Reading the interface of a minibinder against an archaeal peroxiredoxin

The target is an archaeal peroxiredoxin, or possibly one domain of it: MGEKGISIVISTGTEEKMVMLGVLSQTAVNLGMPLRVFITGTAIPLFLKDGYTKQPVVPAGFEGFMKELREGLIKVKFQGWHELLQNSVKDGDAKVYACSLMSSALNLQKKDFDPIVEDIVGATNFMIQSAENQIIML

The starting binder has 72 residues: ESPYERKFKQARKNLRANKEELRAAEAEVKADPKPSPAALERLKDAERNVERARMELRESYIAWMIDKALRQ

Backbone model:
């Protein structure tokens, strides 16, 4: 029950952060590690229903770089962060949660989220679930 | 596709199958306020099999990654 795993807090909805979320999630599952993901901040819109089809945040001054990154990811046929995370949930001991504070502030309920989101939880619940995990902040 | 990659993909498929059995065993126990000894044993076996499958996935993944590094 208390196997050492990985907890990822994803608070920034930029494309490179979402790519790292997908890659680290797949790697954790491939290594047989339990995975717990906590969604907050500007990542929230990408996890609403059909949110994964929307454009990630583009930081001011990075428009050119983000365009180059997107084109490069298409060229190397990157599978996509949403598909990688879906597969992680399907193939591993992986669970994805939305932040209760942000959900309340935005008047969001569980039904408003992509099915990949298992529940809305508070930080206390997430930290208890993460007690034996390494924590990565994205 | 290398033999290591093929073994990893098989391990992933096996883990997926064991997770499906675990869900079924959990559902059986949850549906019964007083689960039978057989239902409880099924659940215990399914939990053990998922853990074994996760270890096999880890081992096959590491082996595949080492093989890739050595072929450079």
């Amino acid at each position: 029950m208390g196997e050492k795993g990985i907890s990822i807090v994803i608070s920034t909805g930029t494309e490179e952060k979402m790519v790292m979320l997908g890659v680290l999630s797949q790697t954790a599952v491939n290594l047989g590690m339990p995975l717990r993901v906590f969604i907050t901040g500007t990542a929230i819109p990408l996890f609403l229903k059909d949110g994964y089809t929307k454009q990630p945040v583009v930081p001011a001054g990075f428009e050119g770089f983000m365009k180059e990154l997107r084109e490069g990811l298409i060229k190397v046929k990157f599978q996509g962060w949403h598909e990688l995370l879906q597969n992680s949930v399907k193939d591993g001991d992986a669970k994805v949660y939305a932040c209760s504070l942000m959900s309340s502030a935005l008047n969001l309920q569980k039904k408003d989220f992509d099915p990949i989101v298992e529940d809305i939880v508070g930080a206390t619940n997430f930290m208890i679930q993460s007690a034996e995990n390494q924590i990565i902040m994205l | 596709e290398s033999p290591y990659e093929r073994k990893f993909k098989q391990a992933r498929k096996n883990l997926r199958a064991n997770k499906e059995e675990l869900r079924a065993a959990e559902a059986e126990v949850k549906a019964d306020p007083k689960p039978s000894p057989a239902a409880l044993e099924r659940l215990k076996d399914a939990e053990r099999n998922v853990e074994r499958a996760r270890m096999e996935l880890r081992e096959s993944y590491i082996a595949w990654m080492i093989d890739k590094a050595l072929r450079q």

The site comprises target residues V29 to P34 and V89 to A94, two stretches that each run from a helix into a loop, together with target E3. From the binder's first helix, F8 lies against target N30, R12 and R16 meet target D91, and K19 hydrogen-bonds to the backbone of target V89, K90 and G92. From its second helix, R54 pairs with target E3 and D93, while L57, R58, Y61 and I62 gather around target N30 and L31.

All structures and binding outcomes here come from computation rather than experiment. Each design is made from, and compared with, the best so far, called the reference. Substitutions are always in the binder.

The F8→K + E41→A + E51→Y + R54→K design is predicted to compromise affinity severely. It has no reliable modelled placement, so only the old contacts can be read. F8 lay against target N30, and R54 bridged target E3 and D93, which lysine's single amino group may do less well. E51 sat near target E3, and E41 had no steady contact.

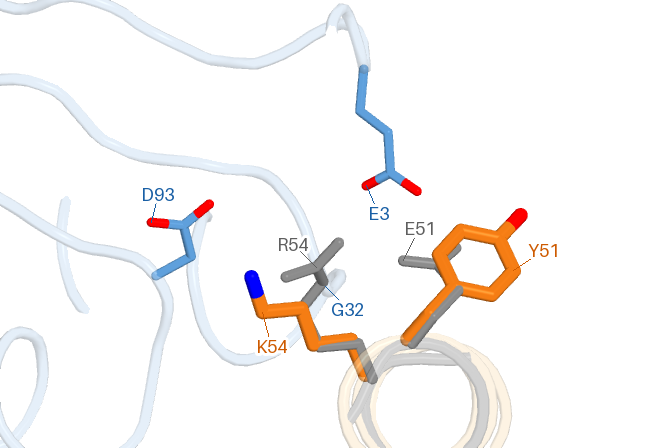
R54→K and E51→Y, overlaid on the reference pose near target E3, G32 and D93, with old side chains gray, new ones orange and target residues blue. Throughout, dashed lines are the polar contacts of just the one model drawn; some don't hold up in repeat predictions, and the text doesn't count them.

For R58→S + Y61→S, the takeaway is that predicted binding deteriorates sharply. Both original side chains rested on target L31, and Y61 also met target N30. Serines may leave this patch too bare, although the variant finds no dependable position in which to check this.

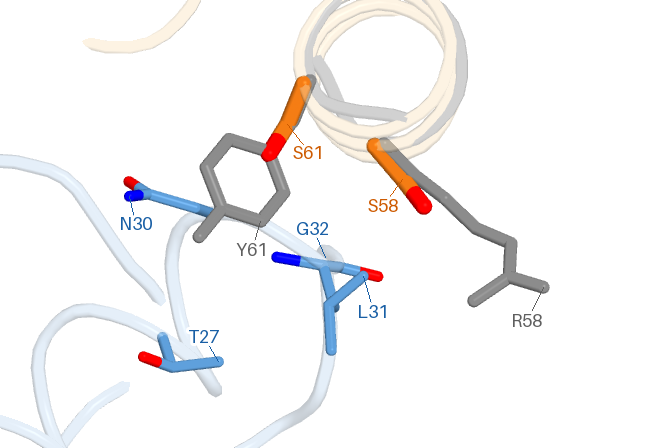
R58→S and Y61→S, overlaid on the reference pose beside target N30, L31 and G32.

In the E51→N + Y61→S variant, the modelled interaction is greatly weakened, and its geometry is uncertain. Asparagine removes a negative charge near target E3, but any benefit is plausibly outweighed by losing the ring that covered target N30 and L31.

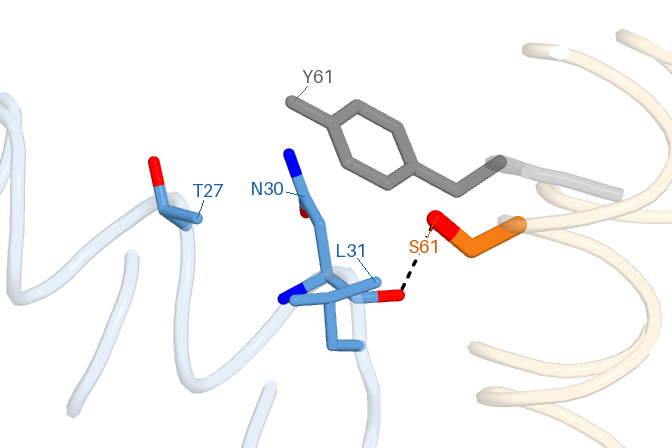
Y61→S beside target T27, N30 and L31.

Set against the reference, R54→Q + Y61→F is predicted to bind far worse, with no clear docking arrangement. Glutamine cannot form the salt bridges to target E3 and D93, and phenylalanine lacks the tyrosine hydroxyl. Either loss could matter.

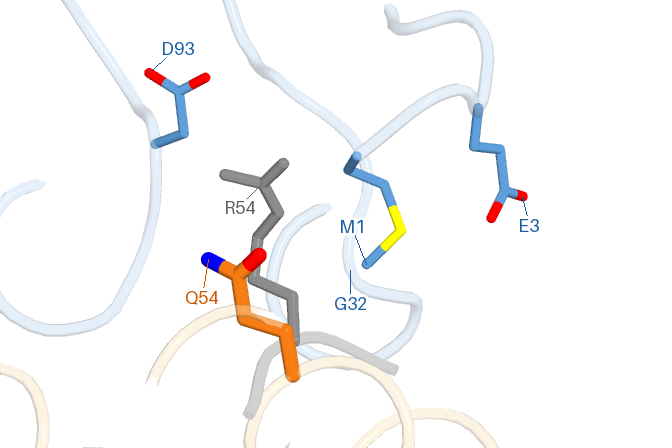
R54→Q beside target E3, G32 and D93.

The R16→A + L57→F design gives a large loss of predicted affinity. Alanine gives up a salt bridge to target D91 and packing against target K90, while phenylalanine may be too bulky where leucine met target N30. The new contacts cannot be established.

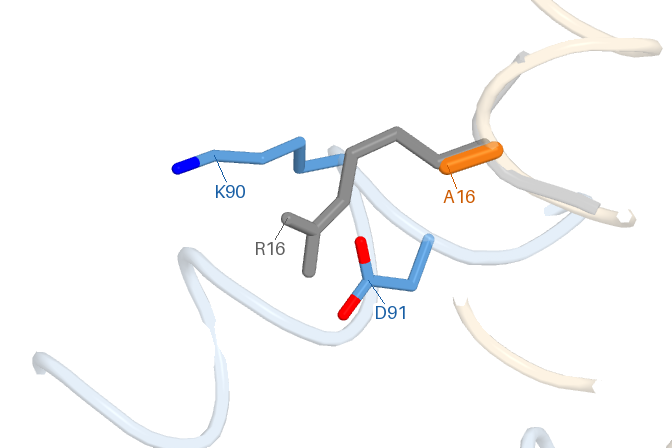
R16→A, overlaid on the reference pose beside target K90 and D91.

After R16→L + R58→M, expected affinity is much lower, and the binder has no settled position. Both new side chains could in principle replace arginine's packing, on target K90 and L31 respectively, but leucine offers no charge to target D91.

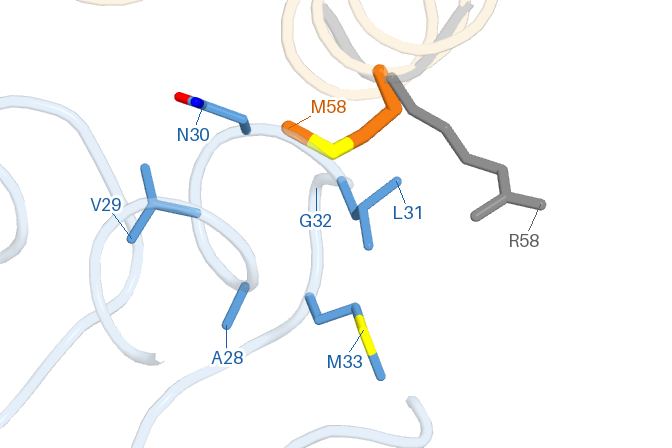
R58→M, overlaid on the reference pose along target A28 to M33.

The L57→Y + Y61→R substitutions badly compromise computed affinity. The original pair covered target N30 and L31. A larger ring at one position and a charge beside the target's leucine may both fit poorly, though no trustworthy complex emerges to confirm it.

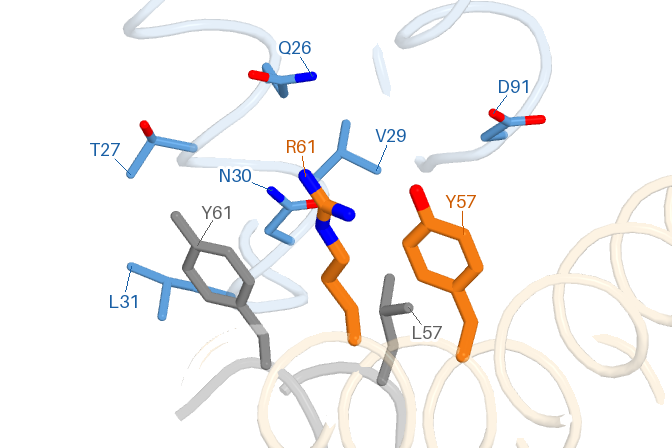
Y61→R and L57→Y near target V29, N30, L31 and D91.

With R54→E + Y61→F, predicted binding deteriorates steeply, leaving the placement unresolved. Glutamate puts a negative charge where arginine paired with target E3 and D93, so repulsion is a likely contributor. The hydroxyl at position 61 is again removed too, and its share remains unknown.

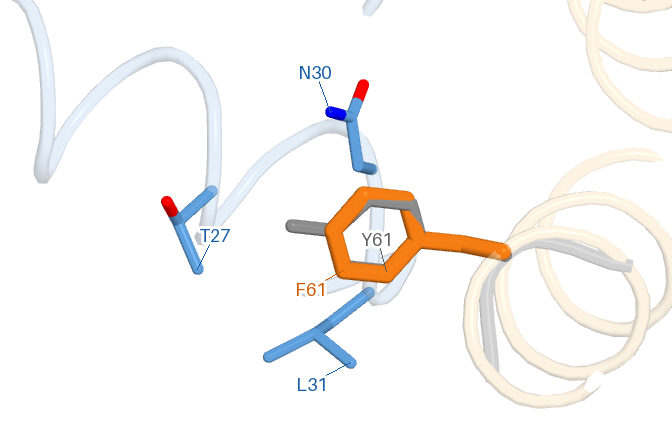
Y61→F, overlaid on the reference pose beside target T27, N30 and L31.

In the L15→T + E51→F variant, the modelled interaction is preserved at about the same strength. Threonine only grazes target D91 and G92, much as leucine grazed D91. Phenylalanine exchanges a like-charge approach to target E3 for packing against target M1, and binder R54 gains packing on target D93. These contacts bring no clear advantage, so the starting design remains the reference.

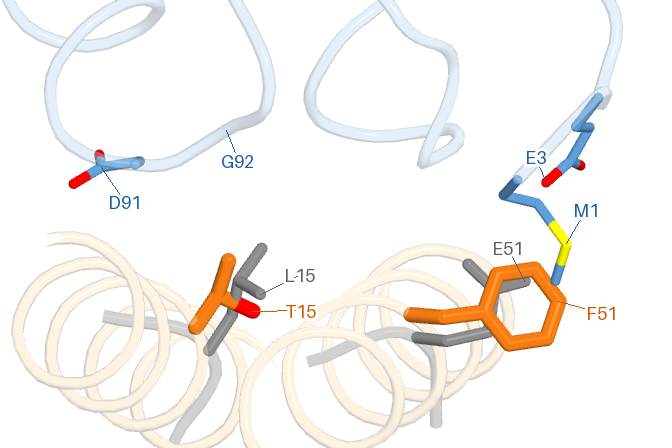
E51→F and L15→T with target M1, E3, D91 and G92.

Compared with the reference, R12→N + L15→R + R16→Y + E51→R is expected to bind far worse. It removes both arginines that met target D91, and new arginines at other positions apparently do not compensate. Where they would lie is uncertain.

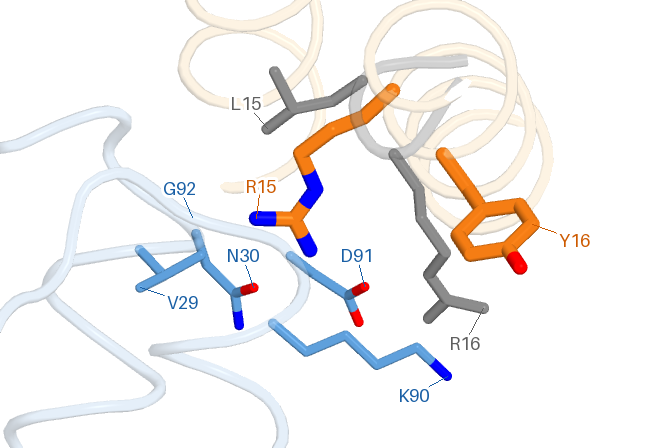
R16→Y and L15→R near target N30, K90, D91 and G92.

The R12→H + L15→N + L57→M + Y61→H design shows a large predicted affinity loss and no well-defined complex. The first two substitutions alter side chains facing target D91, and the others alter the cover over target N30 and L31. Histidine's shorter reach may hurt at both patches.

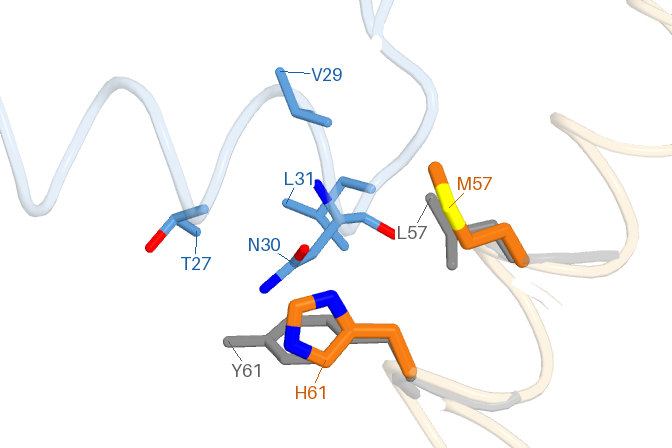
Y61→H and L57→M, overlaid on the reference pose near target V29, N30 and L31.

After E21→I + E51→Y + M55→K + R58→G, predicted affinity is much higher. Y51 packs against target E3, where glutamate had brought a like charge, and K55 forms a salt bridge to the same residue, where methionine had no steady contact. G58 only brushes target N30, L31 and G32, so arginine's packing there appears dispensable in this setting. Position 21 has no steady contact before or after. Binder R54 gains packing on target D93, while binder R16 loses it on target K90.

A better charge match around target E3 is a reasonable explanation, but no substitution is tested alone, and E51→Y also appeared in the first, much weaker design. All four are carried forward in the new reference.

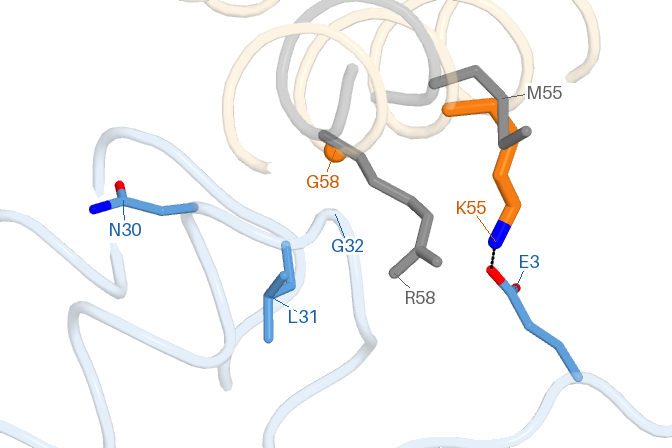
R58→G and M55→K with target E3, N30, L31 and G32.

The V50→F + L57→K design is predicted to compromise affinity heavily. F50 reaches target D93, and K57 trades leucine's packing on target N30 for hydrogen bonds to the backbone of target V29 and D91. Binder R16 and R54 gain contacts, but Y51 stops packing on target E3, and binder K19 and R54 lose backbone hydrogen bonds to target K90 and G92, respectively. The new bonds may not repay these shifts and the cost of drawing a charge out of water.

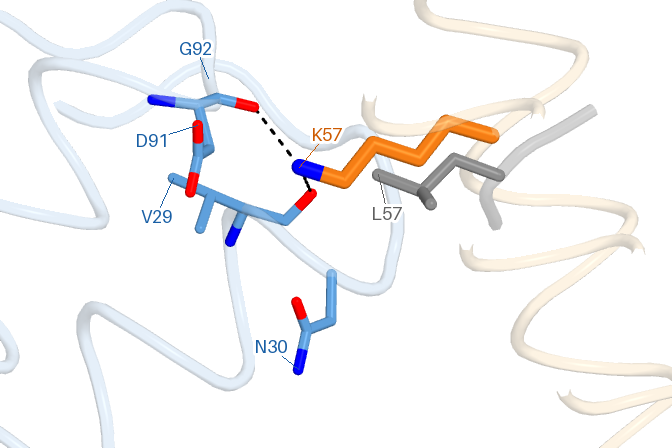
L57→K among target V29, N30, D91 and G92.

For R16→K + K55→Y + G58→I + I62→W, the result is that computed binding deteriorates greatly, with no reliable placement. Tyrosine cannot keep the salt bridge to target E3, and lysine may reach target D91 less well than arginine. Isoleucine and tryptophan may also crowd target L31.

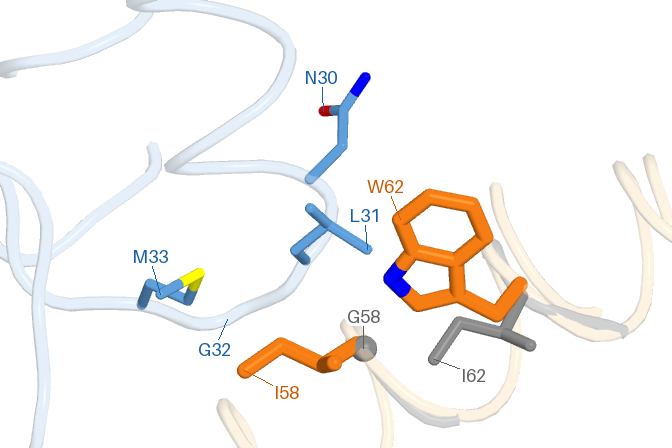
G58→I and I62→W, overlaid on the reference pose along target N30 to M33.

In the L15→T + V50→F variant, the modelled interaction is strengthened. F50 lies against target G92 and D93, where valine had no steady contact, and T15 grazes target D91 and G92 as leucine did. Binder R16 regains packing on target K90, while binder K19 loses its hydrogen bond to that residue's backbone. A flat ring plausibly suits the exposed backbone at a glycine, although the two substitutions are not separated. Both enter the reference. The result also suggests that lysine was the problem in V50→F + L57→K.

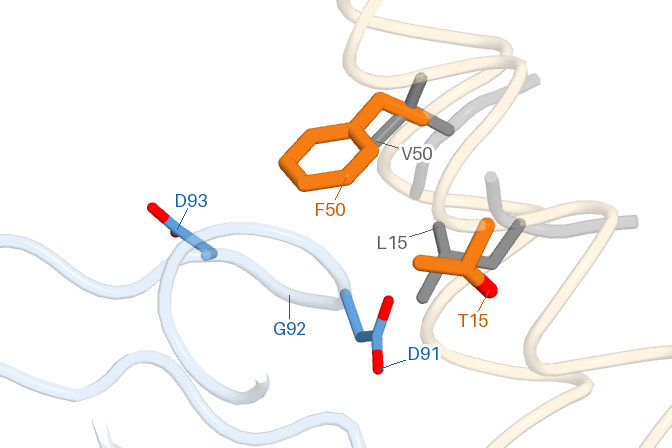
L15→T and V50→F beside target D91, G92 and D93.

Judged against this reference, F8→D + R16→L + R23→P + L57→G is predicted to bind far worse and takes up no definite position. It removes hydrophobic side chains from target N30 and an arginine from target K90. R23 had no steady contact, but proline there, like glycine at 57, could destabilize a binder helix.

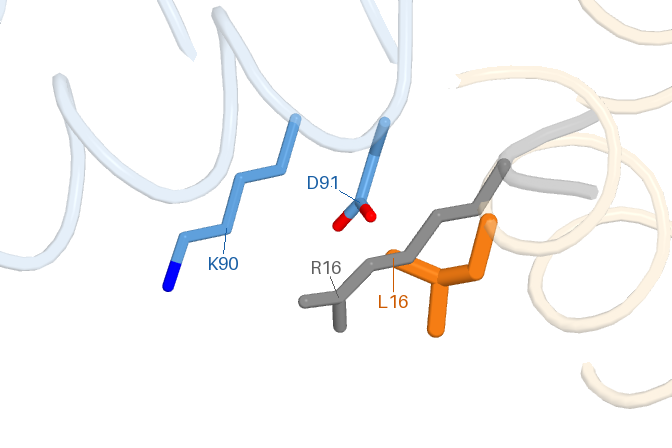
R16→L, overlaid on the reference pose next to target K90 and D91.

The L57→Y + Y61→T design brings a large loss of predicted affinity. Its contacts are uncertain, but enlarging one side chain and shrinking the other probably spoils the fit that leucine and tyrosine made over target N30 and L31.

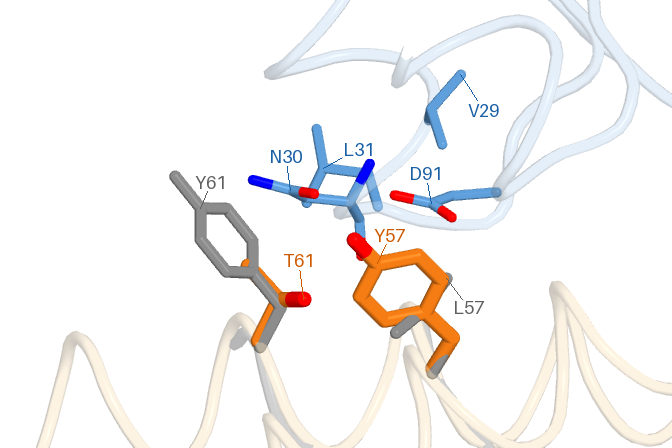
Y61→T and L57→Y, overlaid on the reference pose near target V29, N30, L31 and D91.

The best design overall carries L15→T + E21→I + V50→F + E51→Y + M55→K + R58→G. Its interface is modelled with confidence, and it is predicted to bind far better than the start.

Its sequence is: ESPYERKFKQARKNTRANKEILRAAEAEVKADPKPSPAALERLKDAERNFYRARKELGESYIAWMIDKALRQ

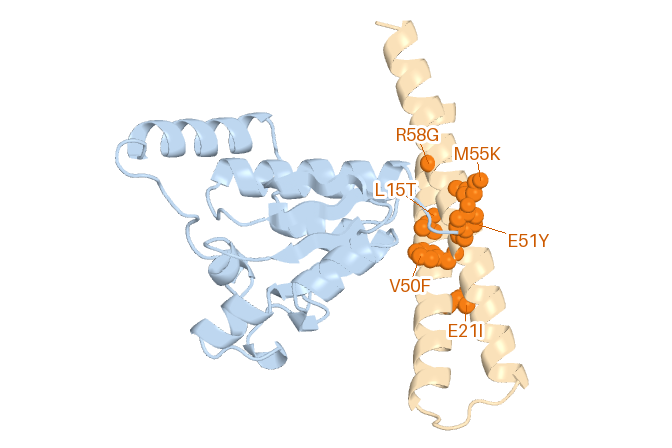
The final complex, with the target pale blue, the binder pale orange and side chains that differ from the start as orange spheres.

The predictions favor a binder that covers target N30 and L31 with aromatic and aliphatic side chains, here F8, L57, Y61 and I62. Along target V89 to D93, they favor long basic side chains at 12, 16 and 19, with K19 bonding to backbone, and an aromatic ring at 50. Around target E3, they favor positive charge at 54 and 55 and an uncharged ring at 51. Glycine is accommodated at 58, while T15 and I21 have no evident interface role.

The predictions argue against acidic side chains facing target E3 and D93, a charge at 57, and added bulk at 58 and 62 together. Every design that replaces R16, R54, L57 or Y61 is computed to be far worse, even when the replacement is conservative. Because those substitutions always come with others, these residues are sensible ones to keep, though none is shown to be essential on its own.